User: The target is a carrier domain-containing protein from Actinomycetes, or possibly one domain of it.

Target sequence: MSATTPAPVASSAPWDPRFEQVLRGALRLLSPGDVLAPDTCLSAAGMDSMSTIDTLMQLEDIYEVTFPDDRLTGETFATPGALWAVLGELRAAG

Starting minibinder: SPARFYMDVEAGDRTVRVAVGVRYSKDTVDVYAMDNDHLVRLKNVNPGNTIVIEALEDGSLEVREVDKDGNVVQAVVRKRKAAQ

Folding the sequences together gives this model.
């Protein structure tokens, strides 16, 4: 189930559905029944250099942000929680 | 839509596989390059210029935009000390 913007209600995921859709598209080794958790290791779930680039480009388009150079790091793309946290910072700054 | 491909870049005795992504917008071109340890981005690339990707001997990844006269228009070097 989803939450609406004017009165946000927590969804079943800690991030909005479009973020999860982008990540699941990049995670070739994640089964449909697997939970995508904030601490899921993205590389172990199949994210590689190419899908990292693709994920970055998609997120910048969807959320209309630009990741600063100092956040283009392995730590940022290590887990969904880390990536979502950086994205949230960029959205708040905009 | 983005163009994506791999290229092999030599760093001394090693070959580094670099993933490359090119994002085309109406007025801008951005280029992303990533090896196992580094992600580098050049923004606002002129479509008529050449992109040179180089793995440096110290393990850095450098991406340069070069015009038709050989002038470097911009360059980005991955700033972290990540090994390989």
């Amino acid at each position: 189930m989803s939450a609406t913007t004017p009165a946000p209600v927590a969804s079943s995921a800690p991030w909005d559905p479009r973020f999860e859709q982008v990540l699941r598209g990049a995670l070739r080794l994640l089964s449909p029944g697997d939970v995508l958790a904030p601490d899921t290791c993205l590389s172990a779930a199949g994210m590689d250099s190419m899908s990292t680039i693709d994920t970055l480009m998609q997120l910048e388009d969807i959320y209309e942000v630009t990741f600063p150079d100092d956040r283009l790091t392995g730590e940022t793309f290590a887990t969904p929680g880390a990536l979502w946290a950086v994205l949230g910072e960029l959205r708040a700054a905009g | 839509s983005p163009a994506r491909f791999y290229m092999d870049v030599e760093a001394g005795d090693r070959t580094v596989r670099v993933a490359v992504g090119v994002r085309y917008s109406k007025d801008t071109v951005d280029v992303y390059a990533m090896d196992n340890d580094h992600l580098v981005r050049l923004k606002n690339v002129n479509p008529g210029n050449t992109i040179v990707i180089e793995a440096l001997e110290d393990g850095s990844l450098e991406v340069r935009e070069v015009d038709k006269d050989g002038n470097v228009v911009q360059a980005v070097v991955r700033k972290r000390k990540a090994a390989q």

How does this design sit?

Expert: All structures and binding changes here are computed, not measured. The binder lays its strands against a largely helical surface. Its Pro2, Arg4, Tyr6, Ala19, Tyr32, Met34 and Leu39 cover a mostly hydrophobic target patch including Met50, Ile53, Leu56, Met57 and Leu72. Its Arg4, Arg23 and Arg41 pair with acidic target residues.

User: Is there any binding benefit from Phe5 to Ile, Arg23 to Ala and Leu39 to Phe?

Expert: Phe5 grazes target Met50, Arg23 touches target Met57 and forms salt bridges with Glu60 and Asp61, and Leu39 rests on target Leu72. The prediction is a large liability. Phe39 reaches more of the patch, but Ala23 loses the salt bridges, a plausible cost.

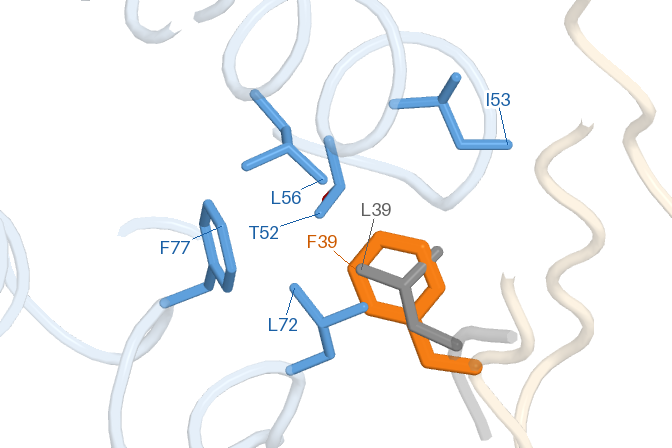
Leu39 to Phe near target Ile53, Leu56 and Leu72, with the old side chain gray, the new orange and the target blue. These views use one predicted model apiece and draw its polar contacts as dashes; the text follows the consensus of the predictions, so the two can differ.

User: Where does a design with Tyr32 to Arg, Leu39 to Phe and Val40 to Thr stand?

Expert: Tyr32 covers target Ile53, Leu56 and Met57 and hydrogen-bonds to Glu60, Leu39 meets target Leu72, and Val40 has no steady contact. It is predicted to fall behind the start. Phe39 again spreads out, but Arg32 leaves target Leu56, Met57 and Glu60, and binder Met34 loses its packing. Charge probably suits this greasy spot poorly.

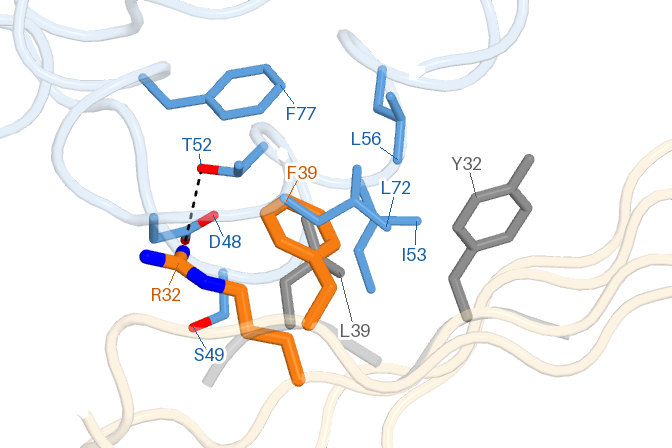
Leu39 to Phe and Tyr32 to Arg near target Ser49, Ile53, Leu56 and Leu72.

User: Would Arg4 to His, Leu39 to Val and Lys43 to Leu mature affinity?

Expert: Arg4 lies on target Met50 and pairs with Asp54, while Leu39 and Lys43 touch target Leu72 and Thr66 respectively. No, predicted affinity erodes. His4 keeps only target Met50, Val39 stays on Leu72, and Leu43 loses contact. Reduced coverage may be responsible.

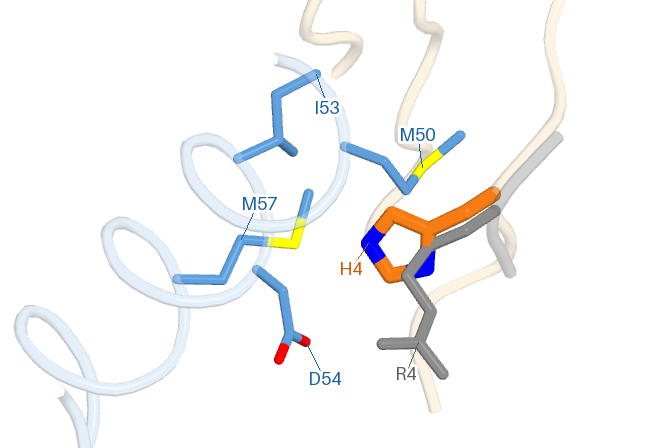
Arg4 to His near target Met50 and Asp54.

User: Are Tyr6 to Asn, Gly21 to Met and Leu39 to Val likely to reinforce the interaction?

Expert: Tyr6 sits against target Met50, Gly21 brushes Ile53, and Leu39 meets Leu72. No, the model has it undermined. Met21 gains target Met50, Ile53, Asp54 and Met57, and Val39 retains Leu72, but Asn6 hardly reaches Met50. Losing the ring may outweigh the added packing.

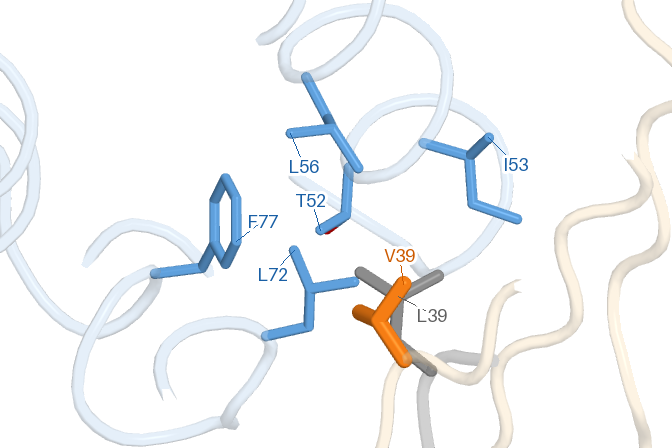
Leu39 to Val near target Leu56 and Leu72.

User: What would you expect from Phe5 to Tyr, Ala19 to Pro and Met34 to Gln?

Expert: Phe5 skims target Met50, Ala19 contacts Ser49 and Met50, and Met34 covers Ser49, Thr52 and Ile53. Expect much weaker binding. No reliable docking emerges, so contacts cannot explain it, though proline could disrupt the strand.

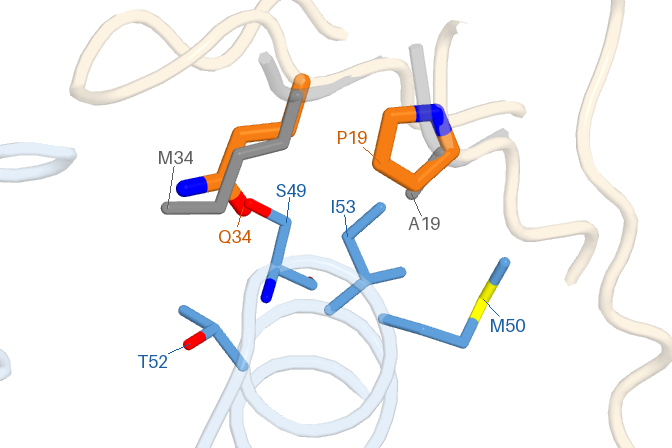
Met34 to Gln and Ala19 to Pro near target Ser49, Met50, Thr52 and Ile53.

User: Any benefit from Ala11 to Lys, Tyr32 to Phe and Asp35 to Tyr?

Expert: Ala11 has no steady contact, Tyr32 lies on the patch and bonds to target Glu60, and Asp35 makes a backbone hydrogen bond with target Ser49. Yes, a predicted benefit, and this becomes the current lead. Phe32 keeps the hydrophobic packing, while Lys11 and Tyr35 make no lasting contact. Both hydrogen bonds seem dispensable. A more positive binder may suit this acidic target, but no substitution can be credited alone.

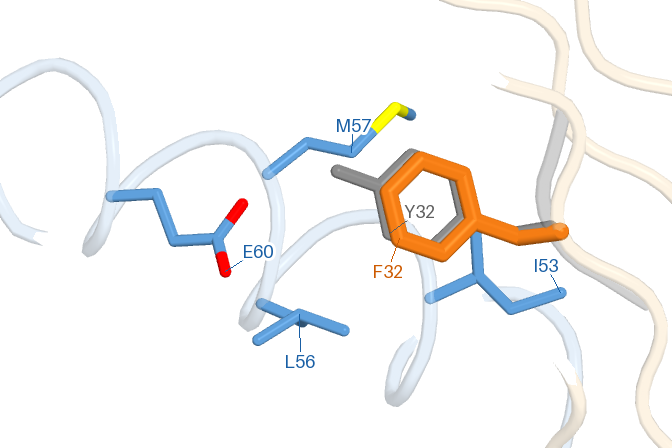
Tyr32 to Phe near target Ile53, Leu56, Met57 and Glu60.

User: Where do Pro2 to Glu, Arg4 to Gln and Leu39 to Ala leave us against the current lead?

Expert: Pro2 touches target Met57, Arg4 spans Met50, Asp54 and Met57, and Leu39 meets Leu72. Far behind, by prediction. Glu2 brings negative charge close to target Asp54 just as Gln4 trades that salt bridge for a hydrogen bond, so repulsion is plausible. Ala39 still touches target Leu72, but binder Arg41 loses Leu72 and Asp69.

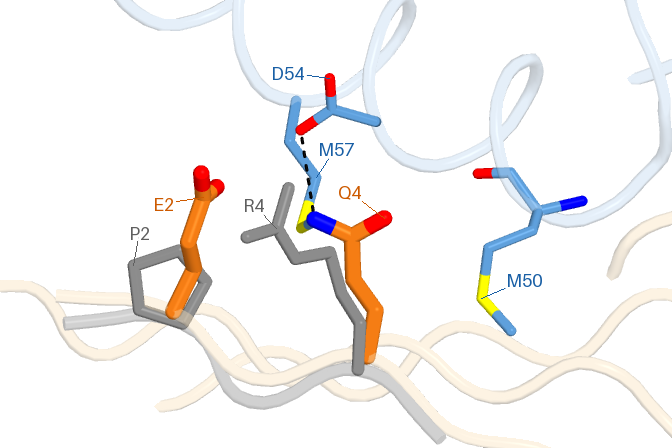
Arg4 to Gln and Pro2 to Glu near target Met50, Asp54 and Met57.

User: Would Phe32 to Thr, Met34 to Phe and Leu39 to Pro be affinity-maturing?

Expert: The original residues cover target Ser49, Thr52, Ile53, Leu56, Met57 and Leu72 between them. No, computed affinity drops sharply. Phe34 keeps the same partners, but Thr32 only grazes the patch, and Pro39, though touching target Leu72 and Phe77, may distort its strand.

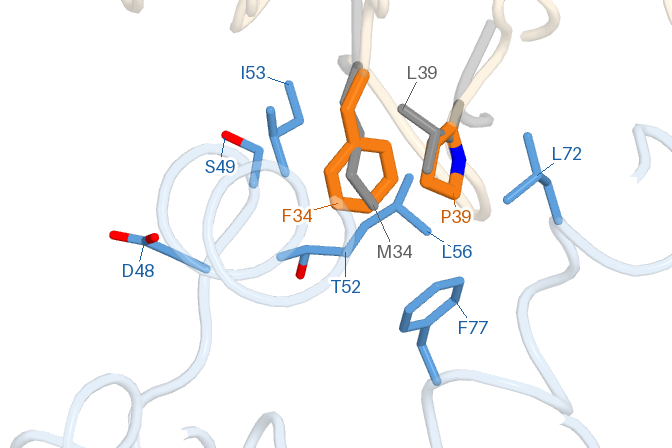
Met34 to Phe and Leu39 to Pro near target Thr52, Ile53, Leu72 and Phe77.

User: Is Asp8 to Glu likely to strengthen the interaction?

Expert: Asp8, in the first strand, has no steady target contact. Predicted binding stays about the same, so the current lead stands. Glu8 keeps the charge and makes no contact either.

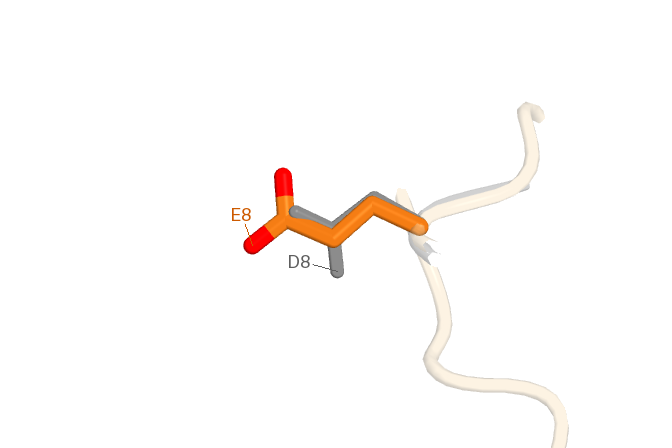
Asp8 to Glu, with no target residue close enough to draw.

User: What should I expect from Leu39 to Met?

Expert: Leu39 rests on target Leu72. Expect roughly unchanged binding, so leucine stays. Met39 also reaches target Ile53 and Leu56, which suggests that either hydrophobic chain serves and extra contacts need not help.

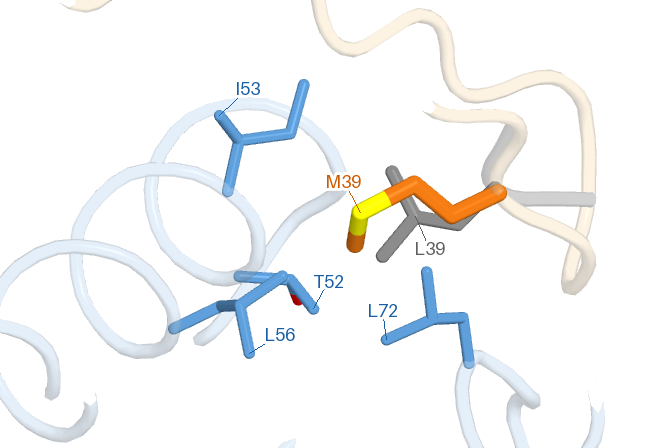
Leu39 to Met near target Ile53, Leu56 and Leu72.

User: Does Arg23 to Glu bring any benefit?

Expert: Arg23 touches target Met57 and pairs with Glu60. None, it is a predicted liability. Glu23 puts like charge beside target Glu60, and binder Arg41 loses its bridge to Asp69. Attraction has probably turned into repulsion, which fits the earlier loss in the design containing Ala23.

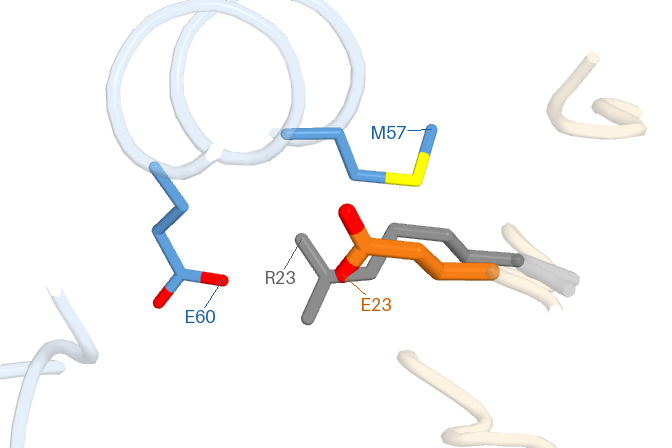
Arg23 to Glu near target Met57 and Glu60.

User: How does a design with Arg4 to Gln, Gly21 to Ser and Phe32 to Met compare?

Expert: Arg4 spans target Met50, Asp54 and Met57, Gly21 skims Ile53, and Phe32 covers Ile53, Leu56 and Met57. It is predicted to trail the current lead. Met32 keeps those partners and Ser21 meets target Ile53, but Gln4 loses Met57 and only hydrogen-bonds to Asp54. Binder Arg23 and Arg41 also lose their bridges to target Glu60 and Asp69 respectively, so the cause is unclear.

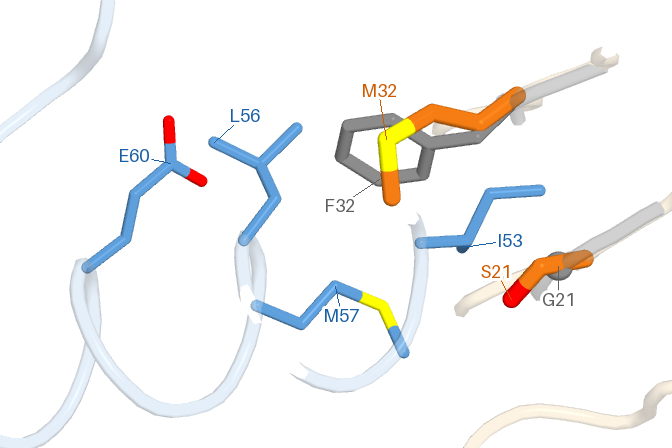
Phe32 to Met and Gly21 to Ser near target Ile53, Leu56 and Met57.

User: Do Arg4 to Trp, Asp37 to Glu and Leu39 to Gln mature affinity?

Expert: Arg4 pairs with target Asp54 between the methionines, loop residue Asp37 brushes target Gly74, and Leu39 meets Leu72. No, predicted affinity falls steeply. With no dependable placement, I can only suggest that tryptophan is too bulky or glutamine too polar.

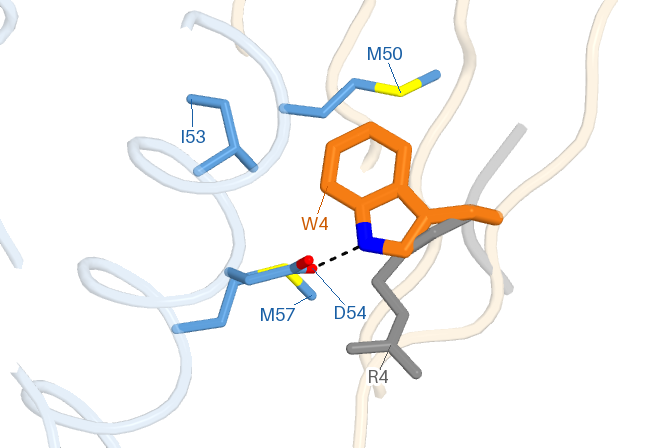
Arg4 to Trp near target Met50, Ile53, Asp54 and Met57.

User: Would Arg4 to Leu alone reinforce the interaction?

Expert: Arg4 lies across target Met50 and Met57 and bridges to Asp54. Yes, it is reinforced in the model, and this becomes the current lead. Leu4 keeps all those neighbors and adds target Ile53. Compact hydrophobic packing apparently outweighs the lost salt bridge. Binder Arg78 also gains a hydrogen bond to the backbone of target Asp69, while Arg41 loses its bridge there.

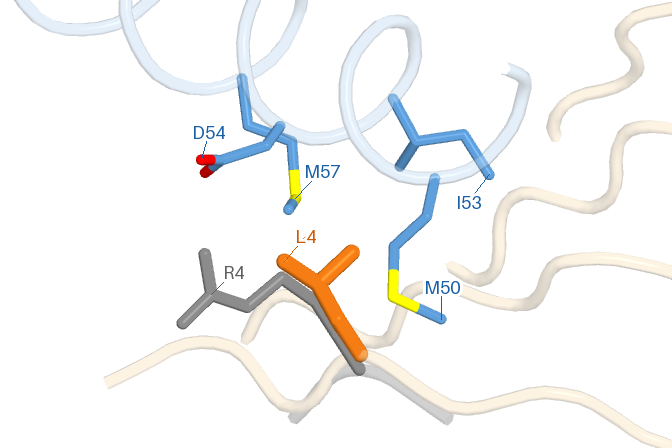
Arg4 to Leu near target Met50, Ile53, Asp54 and Met57.

User: What would Val29 to Ala do?

Expert: Val29, in the third strand, has no lasting target contact. Expect about the same binding, so it is not carried forward. Ala29 makes no contact either.

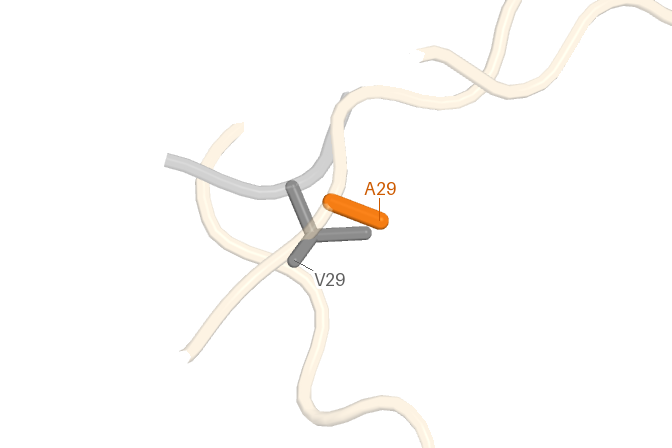
Val29 to Ala, with no target residue near enough to show.

User: Is anything gained from Glu10 to Lys, Ser25 to Lys and Val76 to Ala?

Expert: None of them steadily touches the target. Yes, binding is predicted to improve, making this the current lead. The new residues make no steady contact either, but binder Leu39 gains target Leu56 and Arg41 regains Asp69. Added positive charge or a subtle shift could explain it, though neither is established.

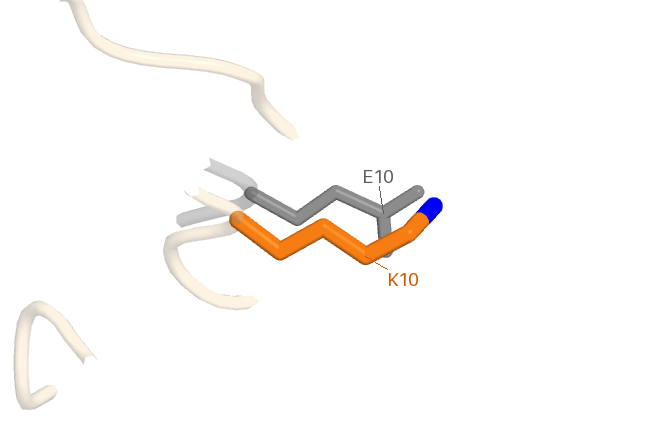
Glu10 to Lys, with no target residue within drawing range.

User: Where does a design with Phe32 to Pro, Asp37 to His and Arg78 to Leu stand?

Expert: Phe32 covers target Ile53, Leu56 and Met57, Asp37 skims Thr73 and Gly74, and Arg78 hydrogen-bonds to the backbone of Asp69 and Leu72. Far behind the current lead, by prediction. Pro32 loses target Leu56 and may strain the strand, His37 only brushes Gly74, and Leu78 cannot make arginine's bonds.

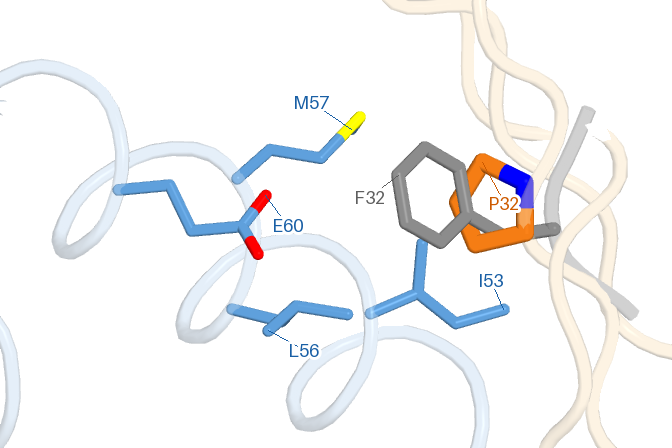
Phe32 to Pro near target Ile53, Leu56 and Met57.

User: Which design is best overall?

Expert: The one carrying Arg4 to Leu, Glu10 to Lys, Ala11 to Lys, Ser25 to Lys, Tyr32 to Phe, Asp35 to Tyr and Val76 to Ala. It is predicted to bind far better than the start, with a confidently modelled interface.

Final sequence: SPALFYMDVKKGDRTVRVAVGVRYKKDTVDVFAMYNDHLVRLKNVNPGNTIVIEALEDGSLEVREVDKDGNVVQAAVRKRKAAQ

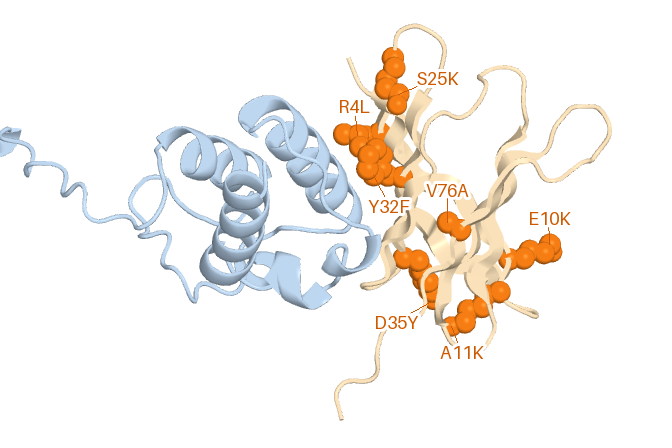
The final complex, with the target pale blue, the binder pale orange and side chains that differ from the start as orange spheres.

User: What does this target want from a binder?

Expert: The predictions favor a hydrophobic center: binder Leu4 among target Met50, Ile53 and Met57, Phe32 over Ile53, Leu56 and Met57, Met34 against Thr52 and Ile53, and leucine or methionine at 39 on Leu72. Binder Pro2, Tyr6 and Ala19 complete the cover.

Around that center they favor positive charge, with binder Arg23 and Arg41 facing target Glu60, Arg41 also reaching Asp69, and Arg78 bonding to the target backbone. Lysines outside the interface may help too.

They disfavor acidic residues near target Glu60 and probably Asp54, prolines in the contacting strands, and small or charged replacements for Phe32, although most of that evidence comes from combined substitutions.